Researcher: The target is an AA1-like domain-containing protein from Sordariales, possibly just one domain of it: MHFTTFLLSSLVGICAAASSSTCTPDSYKNITSFILREYEIETIGSDSRLRGTLSVENPGTGDIYKLDRIGISVGGGVWSVCVAGRDAPLPSELVRCQYLIERRSKRIGFRFQWYCDSLLFDATVIGDLPTEICVAKTPATADGVTQTCSLPAEQKEVLLSVENIYWEEVGQTE

The starting minibinder is: DDEELKVLAELAYELFQREHERLKRKGPTRSDFRRLREYYYRVRDAVVESPEAFRKAAAELRAFARSLD

Co-folded model of the target and the binder:
Amino acid sequence: MHFTTFLLSSLVGICAAASSSTCTPDSYKNITSFILREYEIETIGSDSRLRGTLSVENPGTGDIYKLDRIGISVGGGVWSVCVAGRDAPLPSELVRCQYLIERRSKRIGFRFQWYCDSLLFDATVIGDLPTEICVAKTPATADGVTQTCSLPAEQKEVLLSVENIYWEEVGQTE
Amino acid sequence: DDEELKVLAELAYELFQREHERLKRKGPTRSDFRRLREYYYRVRDAVVESPEAFRKAAAELRAFARSLD
Repeated sequence: MHFTTFLLSSLVGICAAASSSTCTPDSYKNITSFILREYEIETIGSDSRLRGTLSVENPGTGDIYKLDRIGISVGGGVWSVCVAGRDAPLPSELVRCQYLIERRSKRIGFRFQWYCDSLLFDATVIGDLPTEICVAKTPATADGVTQTCSLPAEQKEVLLSVENIYWEEVGQTE
Repeated sequence: DDEELKVLAELAYELFQREHERLKRKGPTRSDFRRLREYYYRVRDAVVESPEAFRKAAAELRAFARSLD
């Protein structure tokens, strides 16, 4: 529940709109980047199984999409569907989340669709990853983690350039 | 198992996208799309609960989508 604009009257008790009471194409016209705020890849056992923790902020809604400890598909040019972490559900308005991680070429991409009222927004974003810092775990953790890779502290926030963004109004008024 | 969860999440997304595209072609109301999304969120939440919860939620989404035919 967030502050509403009715300082003179009242408010509350109404299912308030999220970060904005205005869901218009104008509010999203100038979105040029999303922000990757967390990036961590764990290696389980030998280098054959990877898990990732990722967080991406949508500047249009203020939402943070957190993907947590789920098998990561890397390479191959195939977009994979995001799976929410058990402790961090995806926002209810987000209806499409796909990711592409190419660690050798240091590229990361996301594809998101989200609703704001009856407007359905779609964005594809791509960014360049800094060189990862990897730390071996010897002995392996109780969970079997043998290596953790993350971004340097001074480069933890990665701008994900919007390759395209568009919207459509979905559904007819009654 | 992480791989199983990923498979179910992919199935949830594919089910929703298919029914959403079908619905778009029928000229439905904004309320119909909102309700379809609500059913999808339940399928998505069920992915991390159990296969039984997933199947039940997916069946409910399909039944709702057919009720709009």

Modeller: All the structures and binding changes here are a computer model's assessment of predicted interfaces, and none is measured.

Researcher: The first candidate changes the binder's lysine 24 to leucine and phenylalanine 33 to tryptophan. How does it compare with the starting design, our reference?

Modeller: It is a far poorer predicted binder. In the reference, Lys24 in helix 1 forms a salt bridge with the target's Glu168, and Phe33 in helix 2 rests against the target's Val170 and Gly171. The candidate has no reliable bound structure. Leucine cannot pair with a charge and tryptophan may be too bulky, so either could be responsible.

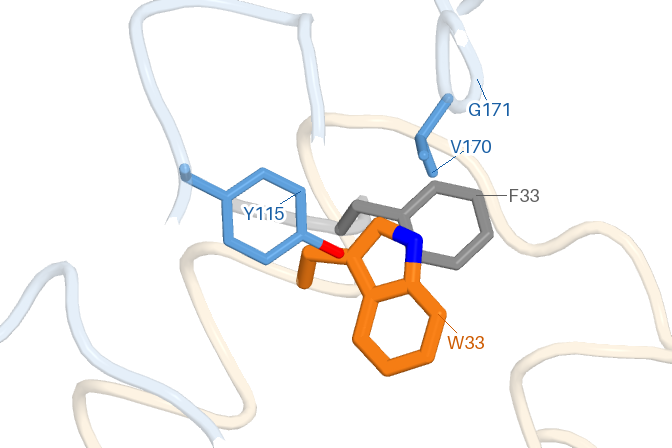
Phenylalanine 33 to tryptophan near the target's Tyr115, Val170 and Gly171, with the old side chain gray, the new one orange and target residues blue. Throughout, dashed lines are the polar contacts of just the one model drawn; a bond that most other predictions lack is treated as absent in the text.

Researcher: What about histidine 20 to glutamate with proline 28 to aspartate?

Modeller: Predicted affinity falls steeply. His20, in helix 1, hydrogen-bonds to the target's Tyr115, while Pro28, in the following loop, makes a backbone hydrogen bond with the target's Gln172. The new complex is too uncertain to read. Losing proline's rigidity or adding negative charge beside an acidic stretch of the target might explain it.

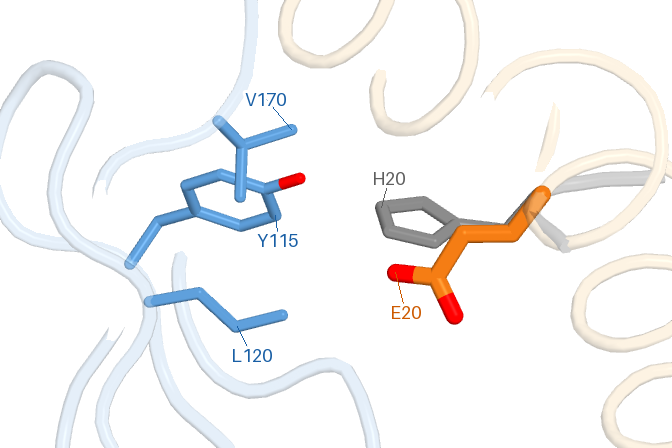
Histidine 20 to glutamate, laid onto the reference pose beside the target's Tyr115, Leu120 and Val170.

Researcher: And tyrosine 40 to valine alone?

Modeller: That swap is predicted to diminish binding. Tyr40, in helix 2, lies against the target's Val95, and no convincing placement emerges with valine there. A short, branched side chain probably cannot cover the same nonpolar surface, and it suits a helix less well.

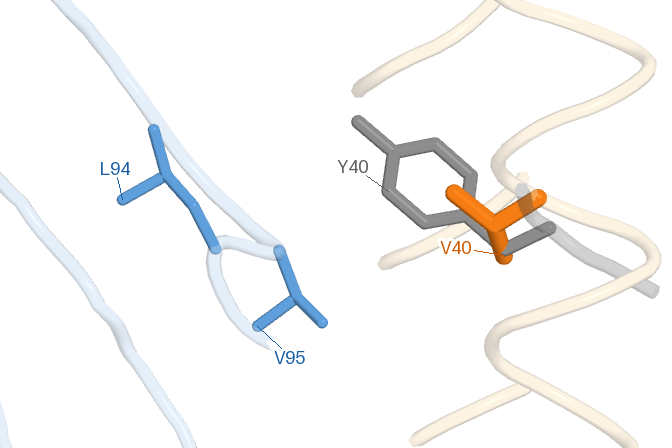
Tyrosine 40 to valine, with the target's Leu94 and Val95.

Researcher: Suppose we combine lysine 24 to tyrosine with tyrosine 40 to methionine.

Modeller: Predicted affinity drops a long way. The swaps remove the charge that pairs with the target's Glu168 and the ring that covers its Val95. Without a trustworthy pose, I cannot tell whether flexible methionine makes up for the ring, or which loss matters more.

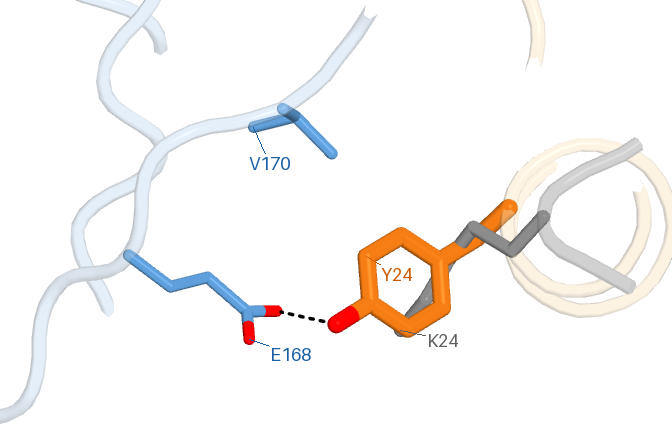
Lysine 24 to tyrosine, next to the target's Glu168 and Val170.

Researcher: How does threonine 29 to glutamate fare alongside arginine 37 to methionine?

Modeller: The pair makes a poorer predicted binder. Thr29, in the loop, only grazes the target's Gly171 and Gln172, whereas Glu29 presses against its Glu174, putting like charges together. In helix 2, Arg37 packs against the target's Val95 and Tyr115, and Met37 keeps only Tyr115. Hydrogen bonds from the binder's Lys6 to Ser73 and its Gln17 to Gln113 also disappear. Repulsion and reduced packing could both contribute.

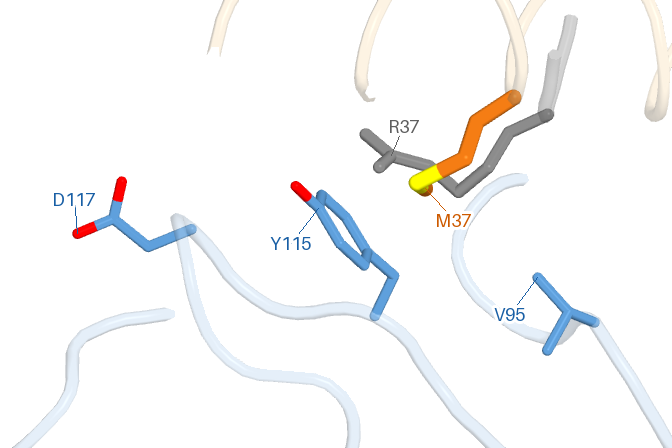
Arginine 37 to methionine, among the target's Val95, Tyr115 and Asp117.

Researcher: What happens with arginine 44 to aspartate?

Modeller: It is predicted to diminish binding severely. Arg44 extends from helix 2 to lie against the target's Leu90 and hydrogen-bond to the backbone of Pro91 and Leu94. With aspartate, the binder finds no dependable position. Backbone carbonyls need hydrogen-bond donors, and a short acidic side chain likely offers neither those nor the reach.

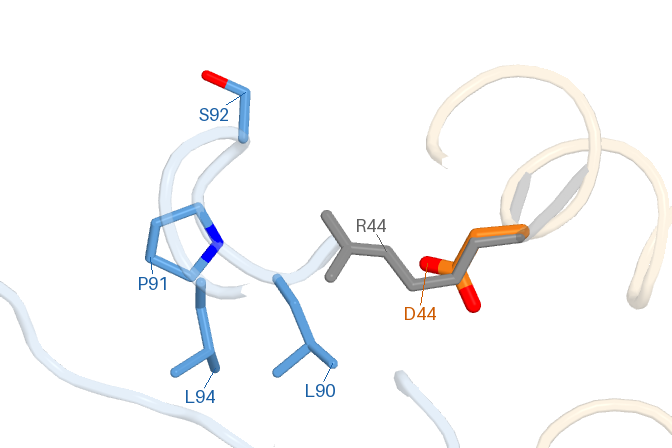
Arginine 44 to aspartate, superimposed on the reference pose by the target's Leu90, Pro91, Ser92 and Leu94.

Researcher: Take lysine 24 to proline together with arginine 30 to glycine.

Modeller: This is a much poorer predicted binder. Arg30, at the start of helix 2, forms a salt bridge with the target's Glu169, packs against Ser118, Gly171 and Gln172, and shares a backbone hydrogen bond with Gln172. The swaps remove that side chain and the Lys24 charge, leaving the binding mode unresolved. Proline and glycine may also destabilize their helices.

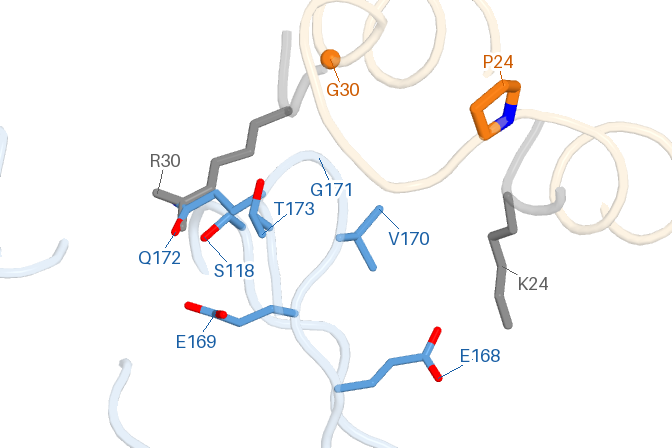
Lysine 24 to proline and arginine 30 to glycine, with the target's Ser118 and its stretch from Glu168 to Thr173.

Researcher: What do aspartate 2 to asparagine and arginine 37 to aspartate do together?

Modeller: Predicted affinity falls sharply. Asp2, near the start of helix 1, makes salt bridges with the target's Arg49 and Arg51, which neutral asparagine cannot do. Aspartate seems ill suited to replacing Arg37 against the target's Val95 and Tyr115. The candidate's pose is uncertain, and the two effects cannot be separated.

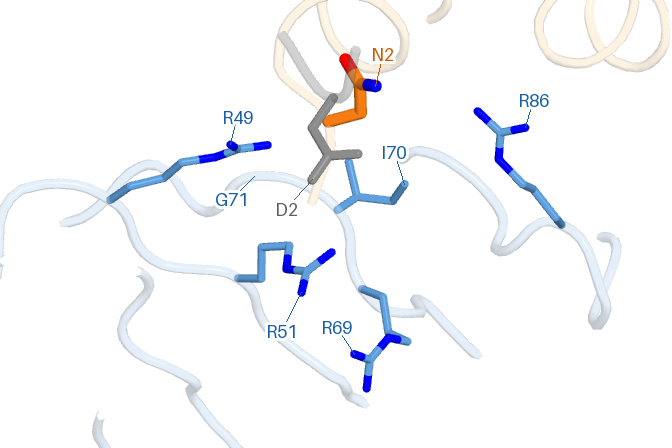
Aspartate 2 to asparagine, laid onto the reference pose near the target's Arg49, Arg51, Arg69 and Arg86.

Researcher: And lysine 24 to aspartate by itself?

Modeller: That alone is predicted to diminish binding greatly. The salt bridge partner of the target's Glu168 becomes a like charge, and no credible complex results. Every Lys24 replacement so far removes the positive charge, which suggests it matters, though only this one is isolated and it may add repulsion too.

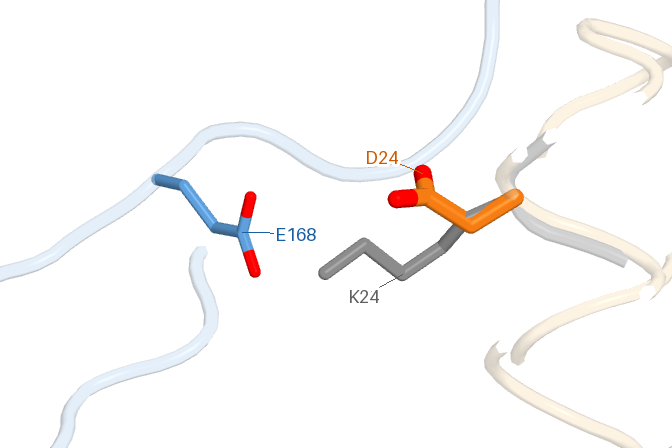
Lysine 24 to aspartate, overlaid on the reference pose with the target's Glu168.

Researcher: How about phenylalanine 16 to leucine plus arginine 30 to tyrosine?

Modeller: The candidate is a poorer predicted binder. Phe16, in helix 1, packs against the target's Val95, and leucine offers less surface for that. Tyrosine cannot reproduce the Arg30 salt bridge to the target's Glu169. Both explanations are inferences, since the new contacts cannot be placed with confidence.

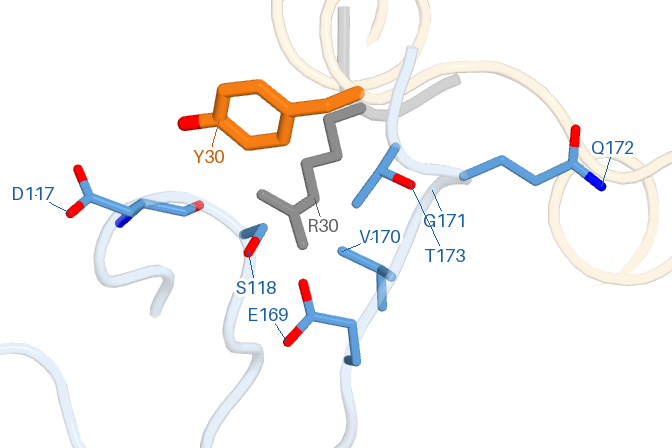
Arginine 30 to tyrosine, near the target's Ser118, Glu169, Gly171 and Gln172.

Researcher: At the same positions, what about phenylalanine 16 to tyrosine and arginine 30 to lysine?

Modeller: Predicted affinity rises, and this candidate becomes the reference. Tyr16 still covers the target's Val95. Lys30 keeps the salt bridge, backbone bond and packing of Arg30, and now packs against the target's Glu169 as well.

Elsewhere, the binder's Lys6 and Ala9 gain contact with Val81, and its Glu10 gains a salt bridge to Arg96. Its Tyr13 loses Val81 and a hydrogen bond to Arg96, and its Gln17 loses the bond to Gln113. Keeping a ring at 16 and a positive charge at 30 seems to suit the site, but neither swap can be credited alone.

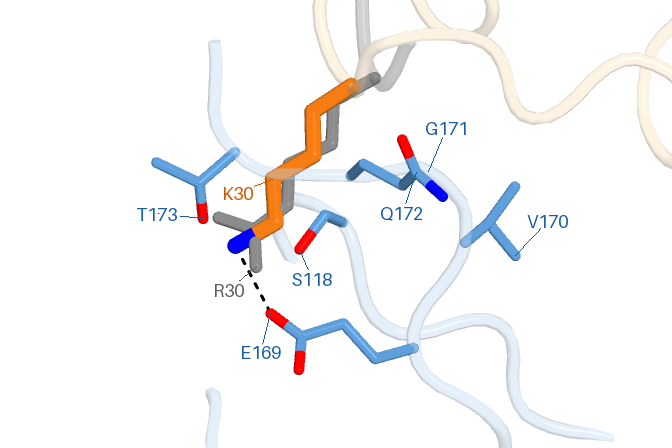
Arginine 30 to lysine, beside the target's Ser118, Glu169, Gly171 and Gln172.

Researcher: What does arginine 55 to glutamate do?

Modeller: Predicted affinity is essentially unchanged, so the reference stays. Position 55 is in helix 3, and neither side chain makes lasting contact with the target, which probably explains why reversing the charge is tolerated. The binder's Lys30 picks up a hydrogen bond to the target's Thr173, without evident benefit.

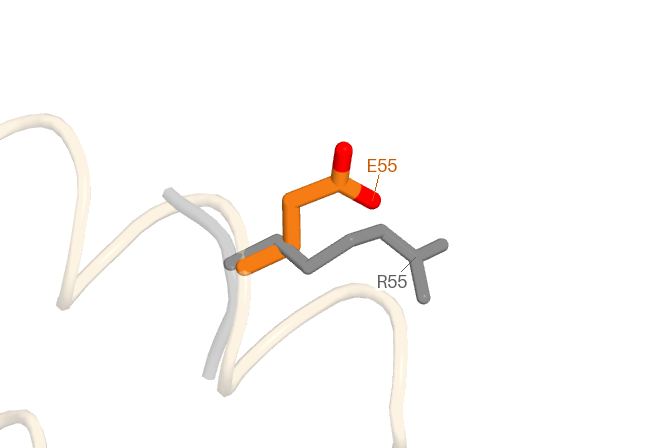
Arginine 55 to glutamate, with no target residue close enough to be drawn.

Researcher: And arginine 37 to lysine?

Modeller: It is predicted to diminish binding drastically. In the current reference, Arg37 packs against the target's Tyr115 and hydrogen-bonds to the backbone of Asp117. Lys37 gives up both and lies against Ser92. The binder also loses the salt bridge from Glu10 to Arg96 and the packing of Lys30 against Glu169 and Gln172. Positive charge alone appears insufficient here, and leaving Tyr115 may unsettle the wider interface.

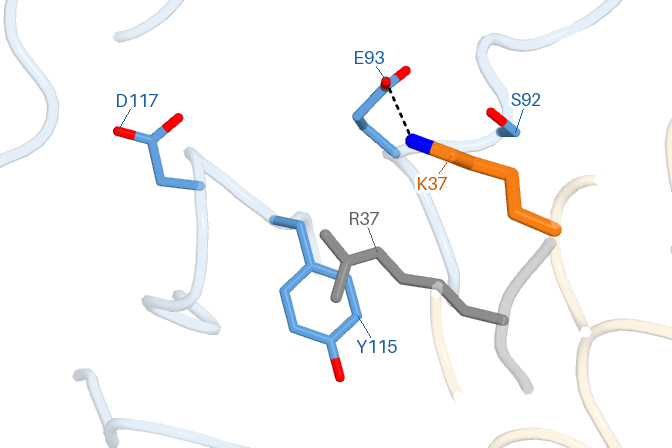
Arginine 37 to lysine, with the target's Ser92, Glu93, Tyr115 and Asp117.

Researcher: How does glycine 27 to serine compare?

Modeller: Predicted binding is about level, and the swap is not kept. Glycine and serine alike only brush the target's Gln172 from the binder's loop, so a small side chain seems to fit without adding anything.

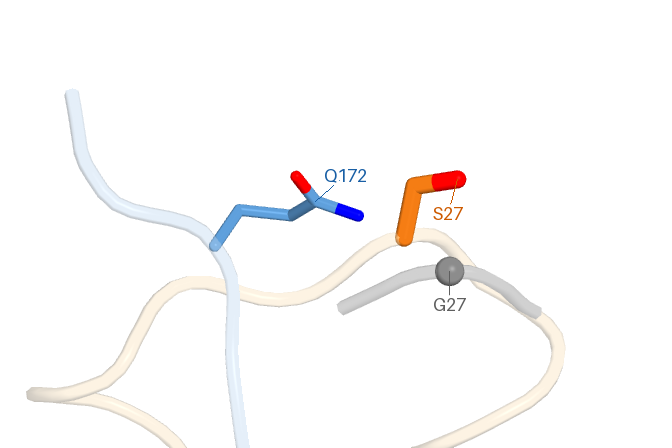
Glycine 27 to serine, near the target's Gln172.

Researcher: What about lysine 6 to leucine?

Modeller: This swap is predicted to boost binding, and it joins the reference. In the preceding reference, Lys6 in helix 1 packs against the target's Val81 and Val83 and hydrogen-bonds to Tyr99 and the Gly71 backbone. Leu6 only skims those residues, so its own contacts do not explain the gain.

Further along, the binder's Tyr13 regains Val81 and its hydrogen bond to Arg96, and His20 bonds to Tyr115 again. The binder loses the links from Glu10 to Arg96, Tyr13 to Gln113 and Arg37 to Asp117. Perhaps the helix sits better without a charge beside the valines.

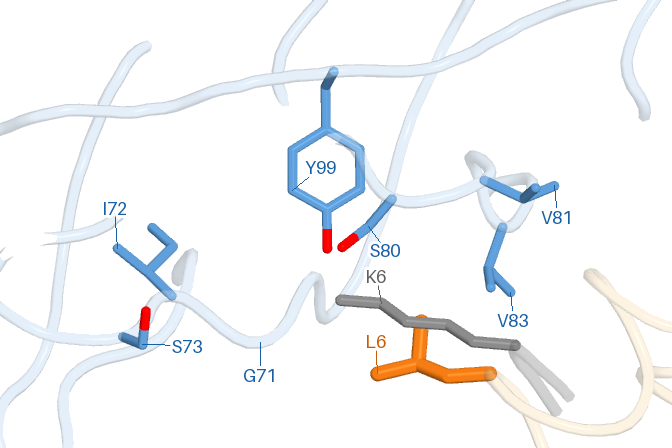
Lysine 6 to leucine, among the target's Gly71, Val81, Val83 and Tyr99.

Researcher: And next door, leucine 5 to isoleucine?

Modeller: That gives a better predicted binder, which becomes the reference. Leu5 hardly reaches the target's Val83, while Ile5 packs against both Val83 and Arg69. The binder's Asp2 gains a salt bridge to Arg69, and its Tyr41 gains contact with Pro89. The two side chains are the same size, so isoleucine's branching probably fits this surface more closely.

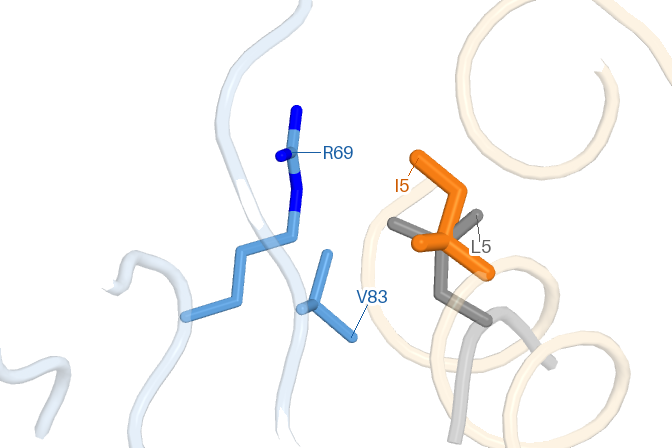
Leucine 5 to isoleucine, with the target's Arg69 and Val83.

Researcher: What happens with arginine 37 to valine?

Modeller: Predicted affinity holds about steady, so Arg37 stays. In this reference it packs against the target's Ser92, Val95 and Tyr115. Val37 keeps Val95 and Tyr115, while the binder's Tyr41 loses Pro89. The charge thus looks dispensable, and packing may matter more: lysine leaves Tyr115, and methionine, in its paired swap, leaves Val95.

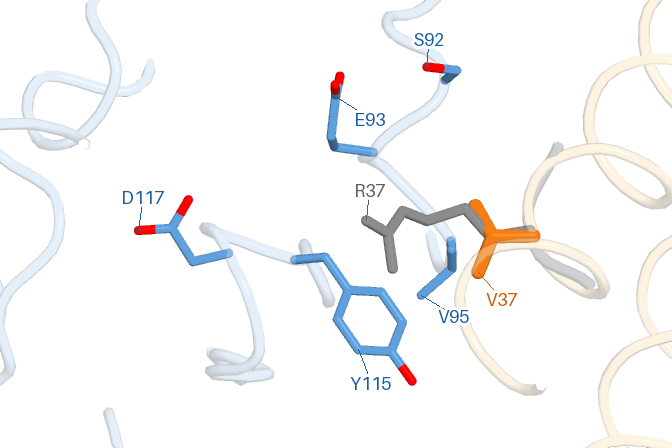
Arginine 37 to valine, beside the target's Ser92, Val95, Tyr115 and Asp117.

Researcher: Which design comes out best overall?

Modeller: It carries leucine 5 to isoleucine, lysine 6 to leucine, phenylalanine 16 to tyrosine and arginine 30 to lysine. It is a far better predicted binder than the start, with a confidently modelled interface. Its sequence is: DDEEILVLAELAYELYQREHERLKRKGPTKSDFRRLREYYYRVRDAVVESPEAFRKAAAELRAFARSLD

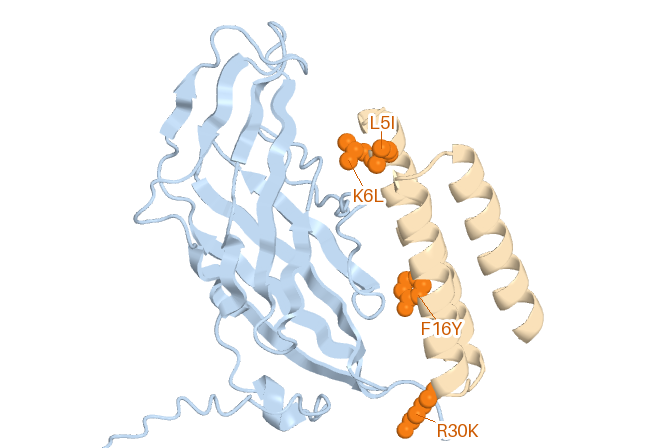
The whole final complex, with the target pale blue, the binder pale orange and side chains that differ from the start as orange spheres.

Researcher: So what does this target want from a binder?

Modeller: The predictions favor positive side chains at binder positions 24 and 30, facing the target's Glu168 and Glu169, and a long hydrogen-bond donor, Arg44, for the backbone at Pro91 and Leu94. They favor rings at 16 and 40 over the target's Val95, and arginine or valine at 37 against Val95 and Tyr115. Early in helix 1, they prefer isoleucine at 5 against the target's Arg69 and Val83, and leucine over lysine at 6.

The modelled interface also rests on the binder's Asp2 at Arg69, Glu10 and Tyr13 at Val81, His20 at Tyr115, Pro28 at Gln172, Phe33 at Val170 and Tyr41 at Pro89, although no swap tests these singly. Positions 27 and 55 tolerate the changes tried.

The predictions argue against aspartate at 24 or 44, valine at 40 and lysine at 37. On the weaker evidence of paired swaps, they also disfavor helix-breaking residues at 24 and 30, and added negative charge near the target's acidic stretch from Glu168 to Glu174.